# Designing a minibinder for an Agathobacter response regulator

The binder in this study covers a patch of an Agathobacter response regulator made of one helix face and the loops beside it. The patch is rich in acidic side chains, with some basic, aromatic and aliphatic ones among them. The binder is a helical miniprotein of 65 residues.

The target sequence, which may be one domain of the protein: MRVLNIEDDTFKHNDICKALSGCGIKDIEWSNNLADGWKQIKNSIDSNNPYDLIITDMYYPDEPGGREEQSGDVLIDRVIKNKITIPVILCSSVNLKYPEIYGCVYYSRERNWEADMQKLVNSLVAG

The starting design: SYSYDDIMDILREAAKHPTDRARLERALALAEDYLRENGASMTESELQRTQHSYDRARKKLDALQ

In silico complex, binder last:
């Protein structure tokens, strides 16, 4: 399973990698901004080696080195508009529901968000 | 008239300019009009996303003196 995680926080990226390792997933690529993450998604499709899962935060820069913006929202819109069938999980401290994507994980160090993430990922692998 | 995608782009762009009072005010007014005219036909997800982006832009406007 090939995973792309789009996230600008190194600690949160590492936390997500640890949760995915618990599901036996080790092929995790990382982007910290919208421009690079979107380019990686398009390149994966264009090379006939698409990601099997996209995990995105809500807030990260539009461009490398930029200020945090609502870029995860833009990414999700692009995936939907371009009819990209790769499953998307929103993993964010903003507790929003997006029935148009595969799932949402409310990320908080005060709760077992890892169990929520692993349930979604395990359902995807099993199906 | 503005589409849902237009309103979301306008709100997100305004939030990138947190000291631009005129841009923030315009974005918020357009979003309010859109919600009034279209809210009954919007999905729950569209309402939540619009409200979230609206609240972010509103917070930035409120922080100006």
């Amino acid at each position: 399973m090939r995973v792309l995680n789009i996230e600008d926080d190194t600690f949160k990226h590492n936390d997500i990698c640890k949760a995915l390792s618990g599901c036996g997933i080790k092929d995790i690529e990382w982007s910290n901004n919208l421009a690079d993450g979107w380019k990686q998604i398009k390149n994966s499709i264009d090379s006939n080696n698409p990601y099997d899962l996209i995990i995105t935060d809500m807030y990260y820069p539009d461009e490398p080195g930029g200020r945090e913006e609502q870029s995860g929202d833009v990414l999700i819109d692009r995936v939907i508009k371009n009819k990209i069938t790769i499953p998307v999980i929103l993993c964010s401290s903003v507790n929003l529901k997006y029935p148009e994507i595969y799932g949402c994980v409310y990320y908080s160090r005060e709760r077992n968000w890892e169990a929520d993430m692993q349930k979604l990922v395990n359902s995807l692998v099993a199906g | 008239s503005y589409s849902y995608d237009d309103i979301m782009d306008i709100l997100r762009e305004a939030a990138k300019h947190p000291t631009d009072r005129a841009r923030l005010e315009r974005a918020l007014a357009l979003a309010e009009d859109y919600l009034r005219e279209n809210g009954a036909s919007m999905t729950e997800s569209e309402l939540q996303r619009t409200q979230h982006s609206y609240d972010r832009a509103r917070k930035k406007l409120d922080a100006l003196q």

Structures and outcomes alike are computed rather than measured, with each effect drawn from a comparison of predicted interfaces. Every candidate carries one mutation and is compared with the incumbent, the best design so far. The first incumbent is the starting design, which cannot be placed reliably on the target.

1. Would Arg56→Trp, in the binder's third helix, tighten or loosen the grip on the target? Neither, likely: predicted binding is about the same. The binder finds no convincing position with either the charged side chain or the aromatic one, so there are no contacts to interpret. Arg56 stays.

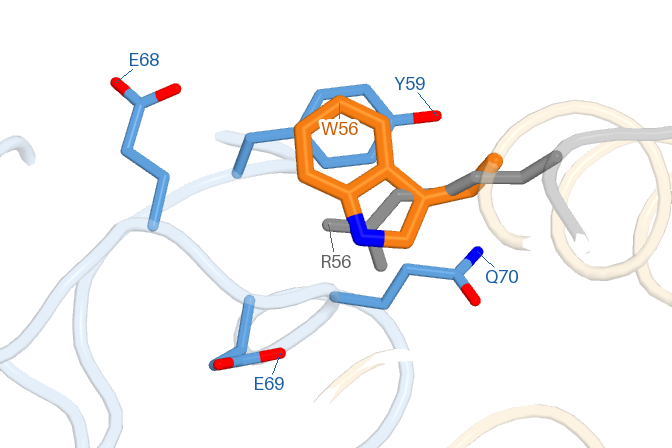
Arg56→Trp, with the old side chain in gray, the new one in orange, and target residues Tyr59, Glu68, Glu69 and Gln70 in blue. Here and below, any dashes link polar atoms that lie close in one sampled model; a bond that most other predictions lack is treated as absent in the text.

2. Does His52→Met, also in the third helix, do anything to binding at all? Yes, it is predicted to strengthen it. The binder now takes a defined position, with Met52 against the target's Met58, Tyr59, Val94 and Leu96. A flexible, nonpolar side chain probably suits this hydrophobic cluster better than a polar ring does. This candidate becomes the incumbent.

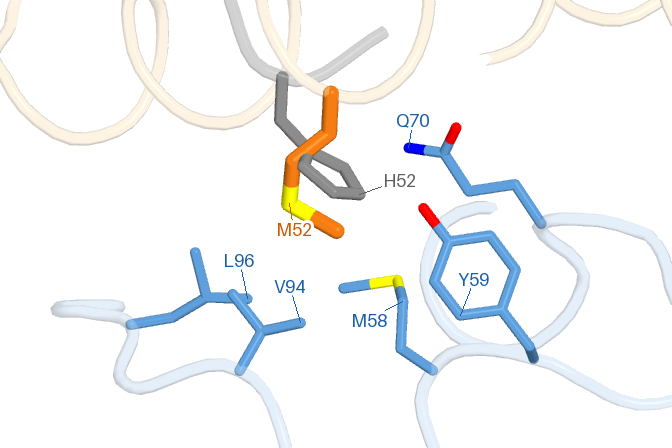
His52→Met among target residues Met58, Tyr59, Val94 and Leu96.

3. Does the Arg49→Met candidate gain or lose affinity for the target? It loses predicted affinity. From the third helix, Arg49 forms salt bridges with the target's Asp73, Asp77 and Glu100, and both hydrogen-bonds to and rests against its Tyr98. With methionine there is no longer a dependable binding position, which suggests that this incumbent relies on the arginine's charge. Arg49 stays.

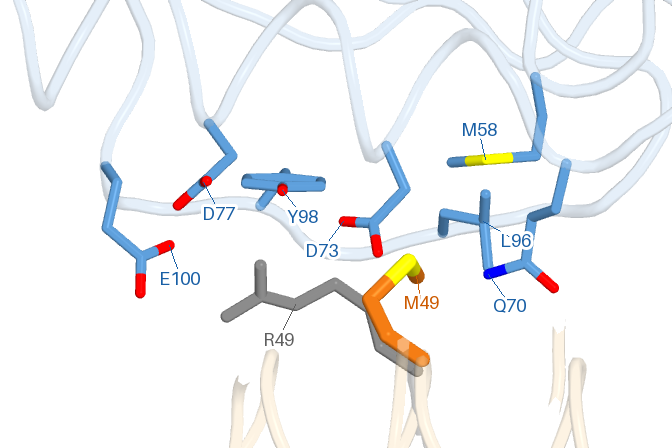
Arg49→Met with target residues Asp73, Asp77, Tyr98 and Glu100.

4. Will Asp5→Trp, in the first helix, let the binder engage the target more strongly? Yes, more strongly, according to the prediction. Asp5 pairs with the target's Lys81, whereas Trp5 lies across Asp77, Ile80 and Lys81 on the target helix. Elsewhere, binder Arg12 gains contact with target Gln70, while binder Glu44 and Gln48 let go of target Lys97, and Met52 leaves target Met58. The ring's broad packing seems to outweigh those losses, and Trp5 is carried forward.

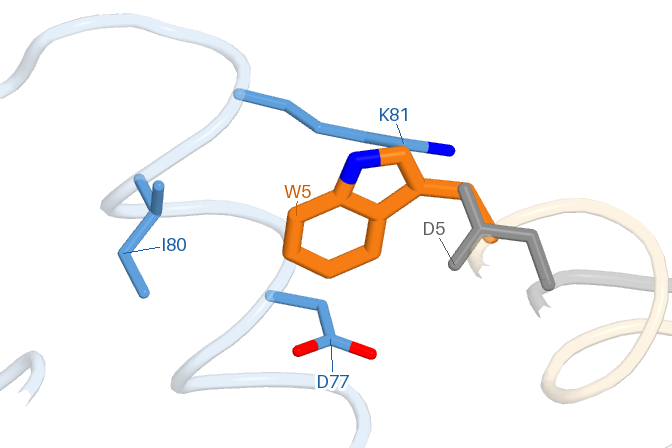
Asp5→Trp beside target residues Asp77, Ile80 and Lys81.

5. Would Met52→Phe tighten or loosen the grip? Loosen it, in the prediction. In this incumbent Met52 rests on the target's Leu96, whereas phenylalanine meets Met58, Tyr59, Gln70 and Val94. The wider contact does not help, perhaps because the rigid ring fits less comfortably or because Leu96 is the partner that matters. Met52 stays.

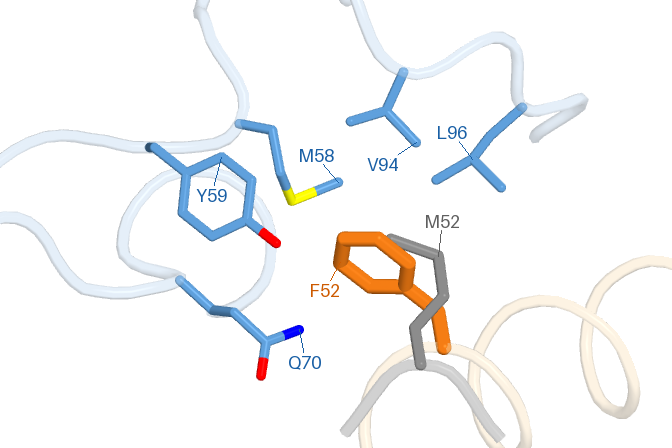
Met52→Phe with target residues Met58, Tyr59, Gln70, Val94 and Leu96.

6. With Trp5 in place, does Arg49→Met do anything to binding? Yes, it greatly weakens predicted binding. Here Arg49 bridges to the target's Asp73 and Asp77 and holds Tyr98 through packing and a hydrogen bond. The methionine candidate again cannot be placed with confidence, so the added tryptophan apparently cannot make up for the missing charge. The incumbent stands.

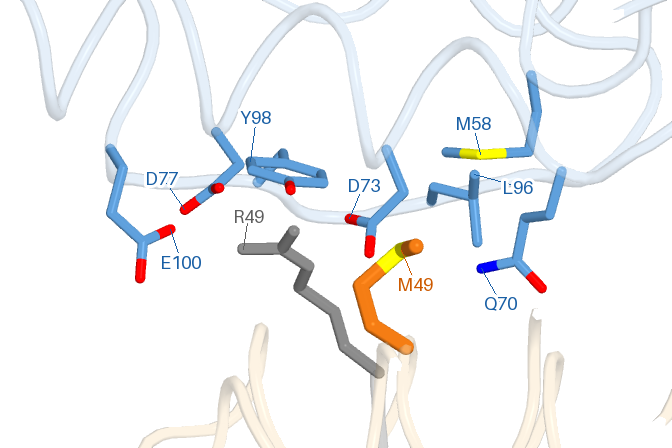
Arg49→Met near target residues Asp73, Asp77 and Tyr98.

7. Does the binder gain or lose affinity with Arg12→Asn, in the first helix? It is predicted to lose a great deal. Arg12 makes salt bridges to the target's Asp73 and Asp77 and lies along Gln70, Asp73 and Val74. Asparagine is short and neutral, probably unable to supply either the reach or the charge, and the binder's position becomes uncertain. Arg12 is kept.

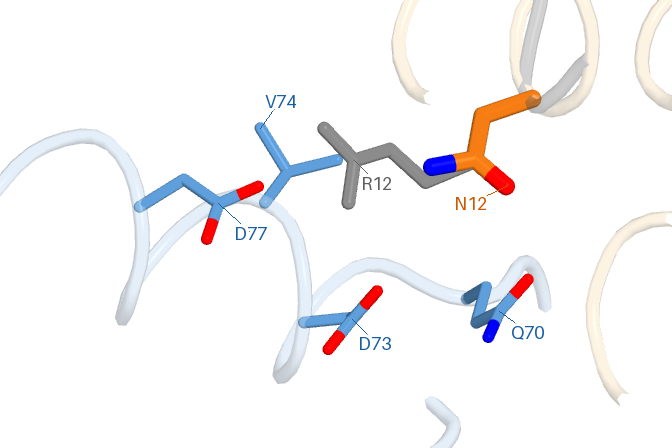
Arg12→Asn, laid onto the earlier design's pose, with target residues Gln70, Asp73, Val74 and Asp77.

8. Will Met8→Lys, also in the first helix, let the binder engage more strongly? Yes, stronger binding is expected. Met8 only grazes the target's Asp73, while Lys8 forms salt bridges with both Asp73 and Asp77. Binder Arg12 loses its packing against target Gln70, but that looks a fair price for another positive charge facing the acidic pair. Lys8 joins the incumbent.

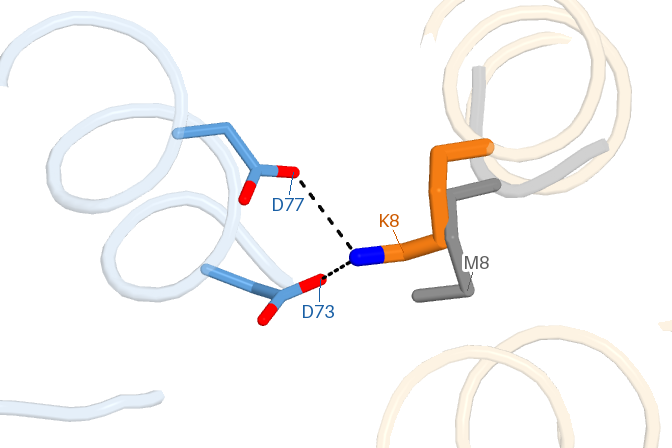
Met8→Lys beside target residues Asp73 and Asp77.

9. Would Arg12→Lys tighten or loosen the grip? The computed grip loosens. Lysine keeps the salt bridges to the target's Asp73 and Asp77 and the contact with Val74, and even adds one with Gln70, so the contacts do not explain the loss. Arginine's flat guanidinium group may simply offer better hydrogen-bond geometry. Arg12 stays.

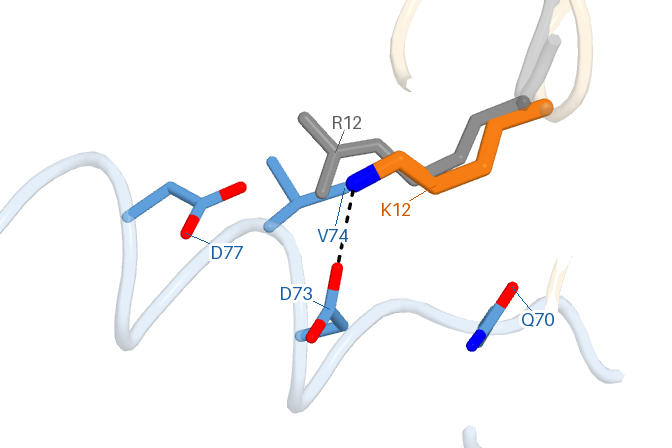
Arg12→Lys with target residues Gln70, Asp73, Val74 and Asp77.

10. Does Arg56→Lys do anything to binding at all? Yes, it sharply weakens modelled binding. Arg56 leans on the target's Tyr59, hydrogen-bonds to the backbone of Glu68 and pairs with Glu69. Lysine keeps only the salt bridge, and binder Ser53 also loses its hydrogen bond to target Gln70. Charge alone appears insufficient here, and Arg56 is retained.

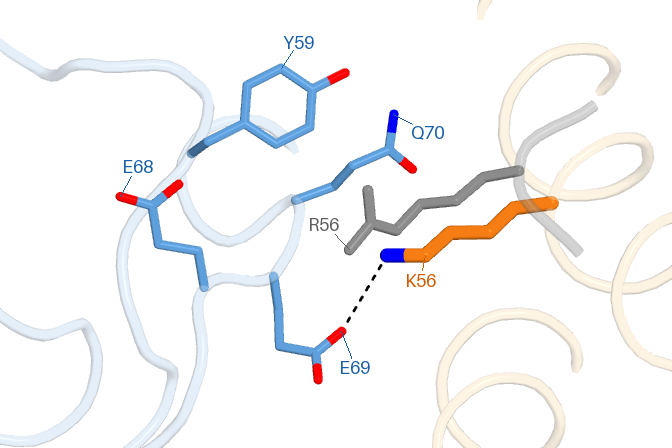
Arg56→Lys with target residues Tyr59, Glu68, Glu69 and Gln70.

11. Does the Trp5→His candidate gain or lose affinity? It loses affinity in the prediction. Trp5 covers the target's Asp77 and Ile80, while the smaller histidine only brushes Asp77. Binder Glu44 and Gln48 recover their links to target Lys97, and Met52 picks up target Tyr59, but these apparently do not replace the larger ring's packing. Trp5 stays.

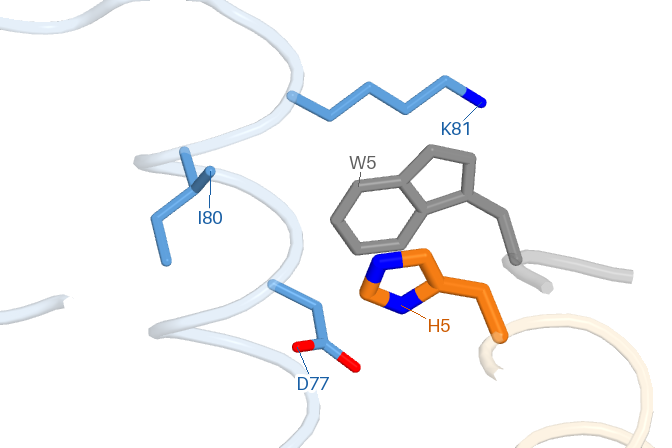
Trp5→His near target residues Asp77, Ile80 and Lys81.

12. Will Lys60→Leu, in the third helix, let the binder engage more strongly? No, it is predicted to engage far less strongly. Lys60 has only a glancing contact with the target's Glu69, and leucine has no lasting partner. Binder Lys16 also loses its packing against Glu69. These small changes do not explain so large a drop, though losing a positive charge near an acidic surface may contribute. Lys60 is kept.

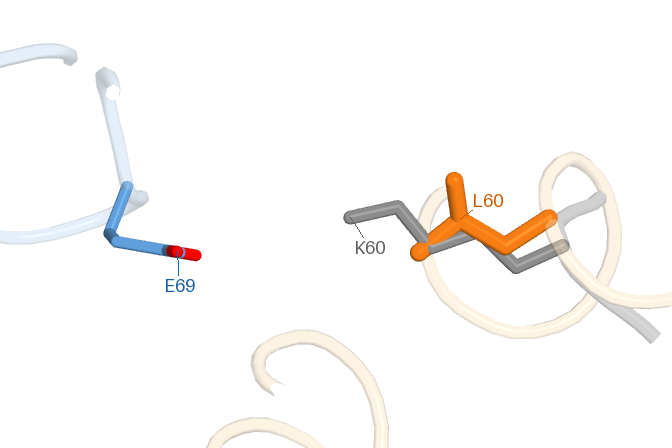
Lys60→Leu with target residue Glu69.

13. Would Thr19→Gly, in a binder loop, tighten or loosen the grip? Neither, likely, as computed binding is about the same. Neither residue makes a persistent contact with the target, which is probably why removing the side chain matters so little. The incumbent keeps Thr19.

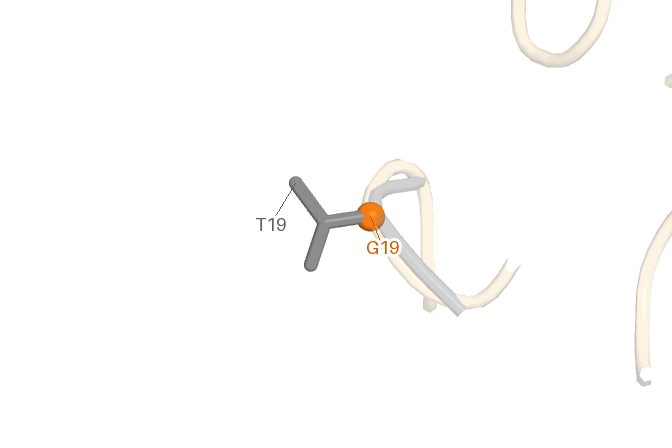
Thr19→Gly, with no target residue close enough to be drawn.

14. Does Arg49→Ser do anything to binding? Yes, it is predicted to weaken it severely. Arg49 pairs with the target's Asp73, Asp77 and Glu100, hydrogen-bonds to the Asp73 backbone and lies against Tyr98. Serine offers only a hydrogen bond to Asp73 and is probably too small to fill the space. Binder Met52 regains contact with target Met58, but the incumbent stands.

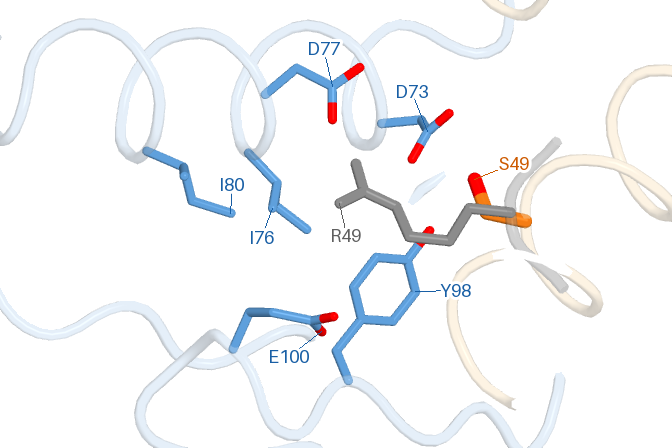
Arg49→Ser with target residues Asp73, Asp77, Tyr98 and Glu100.

15. With Trp5 and Lys8 both in place, does the Arg49→Met candidate gain or lose affinity? It gains predicted affinity, by a large margin. Methionine gives up the arginine's salt bridges and nestles against the target's Met58, Asp73 and Tyr98. Binder Gln48 gains contacts with target Leu96 and the Lys97 backbone, and Arg12 returns to target Gln70, while Ser45 leaves target Pro99. Lys8 is the only difference from candidate 6, where the same mutation fares badly. The likely reason is that Lys8 now helps satisfy Asp73 and Asp77, freeing position 49 for hydrophobic packing. Met49 is carried forward.

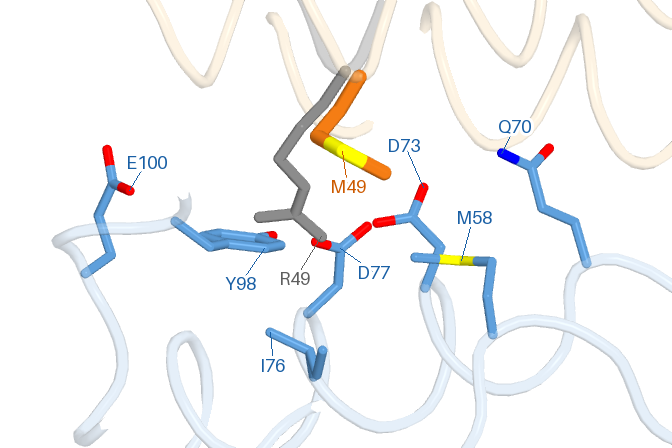
Arg49→Met among target residues Met58, Asp73, Asp77 and Tyr98.

16. Will Met52→Gln let the binder engage more strongly? No, far less strongly in the prediction. Met52 sits against the target's Leu96, whereas glutamine merely skims Tyr59, Gln70 and Leu96. The two side chains are similar in length, so the polar amide is the likely problem in this nonpolar spot. Met52 stays.

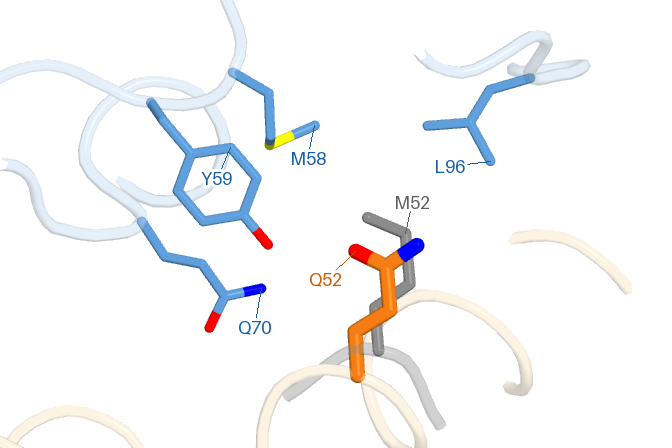
Met52→Gln with target residues Met58, Tyr59, Gln70 and Leu96.

17. Would Gln48→His, in the third helix, tighten or loosen the grip? It is expected to loosen it. Gln48 presses against the target's Leu96 and hydrogen-bonds to the backbone of Lys97. Histidine loses that bond and hardly reaches Leu96, perhaps because its ring cannot follow the path of the more flexible glutamine. Gln48 stays.

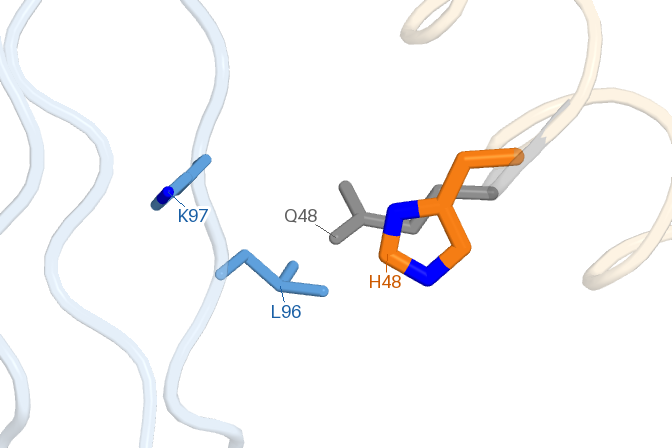
Gln48→His beside target residues Leu96 and Lys97.

The best design overall is candidate 15, which carries Asp5→Trp + Met8→Lys + Arg49→Met + His52→Met. It has a confidently modelled interface and is predicted to bind far better than the starting design.

Its sequence: SYSYWDIKDILREAAKHPTDRARLERALALAEDYLRENGASMTESELQMTQMSYDRARKKLDALQ

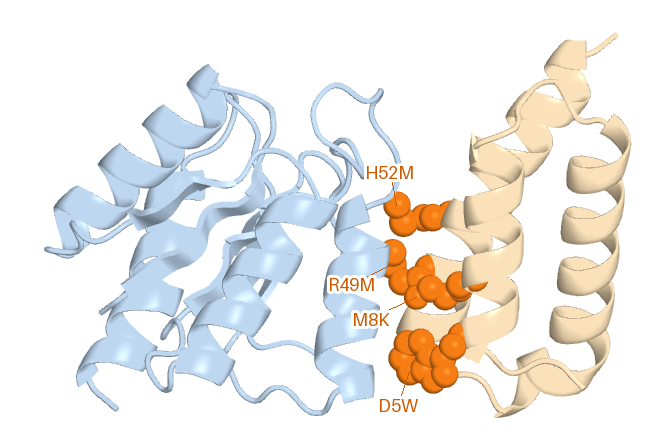
The final complex, with the target in pale blue, the binder in pale orange and the side chains that differ from the start as orange spheres.

So what does this target want from a binder? On the binder's first helix, the predictions favor long, positive side chains facing the target's Asp73 and Asp77: lysine at position 8 and arginine at 12. Beside them, they favor tryptophan at 5, a broad ring that reaches the target's Ile80.

On the third helix, they favor flexible, nonpolar methionines at 49 and 52, against the target's Met58, Leu96 and Tyr98. Met49 is preferred only once Lys8 is present, and without it arginine does better, so a rejected mutation can deserve another try when its surroundings change. Around these residues, glutamine at 48 and arginine at 56 combine packing with hydrogen bonds to the target's backbone. Lysine at 60 is favored over leucine for less clear reasons, since in the final model it sits near the like-charged target Arg67. Binder Lys16, Ser45 and Ser53 add polar contacts with target Asp62, Glu100 and Gln70 respectively, though no candidate tests them.

The predictions argue against treating lysine as a substitute for arginine at 12 or 56, and against short polar residues such as asparagine at 12 or serine at 49. They also disfavor histidine at 5 or 48, and either a ring or a polar amide at 52.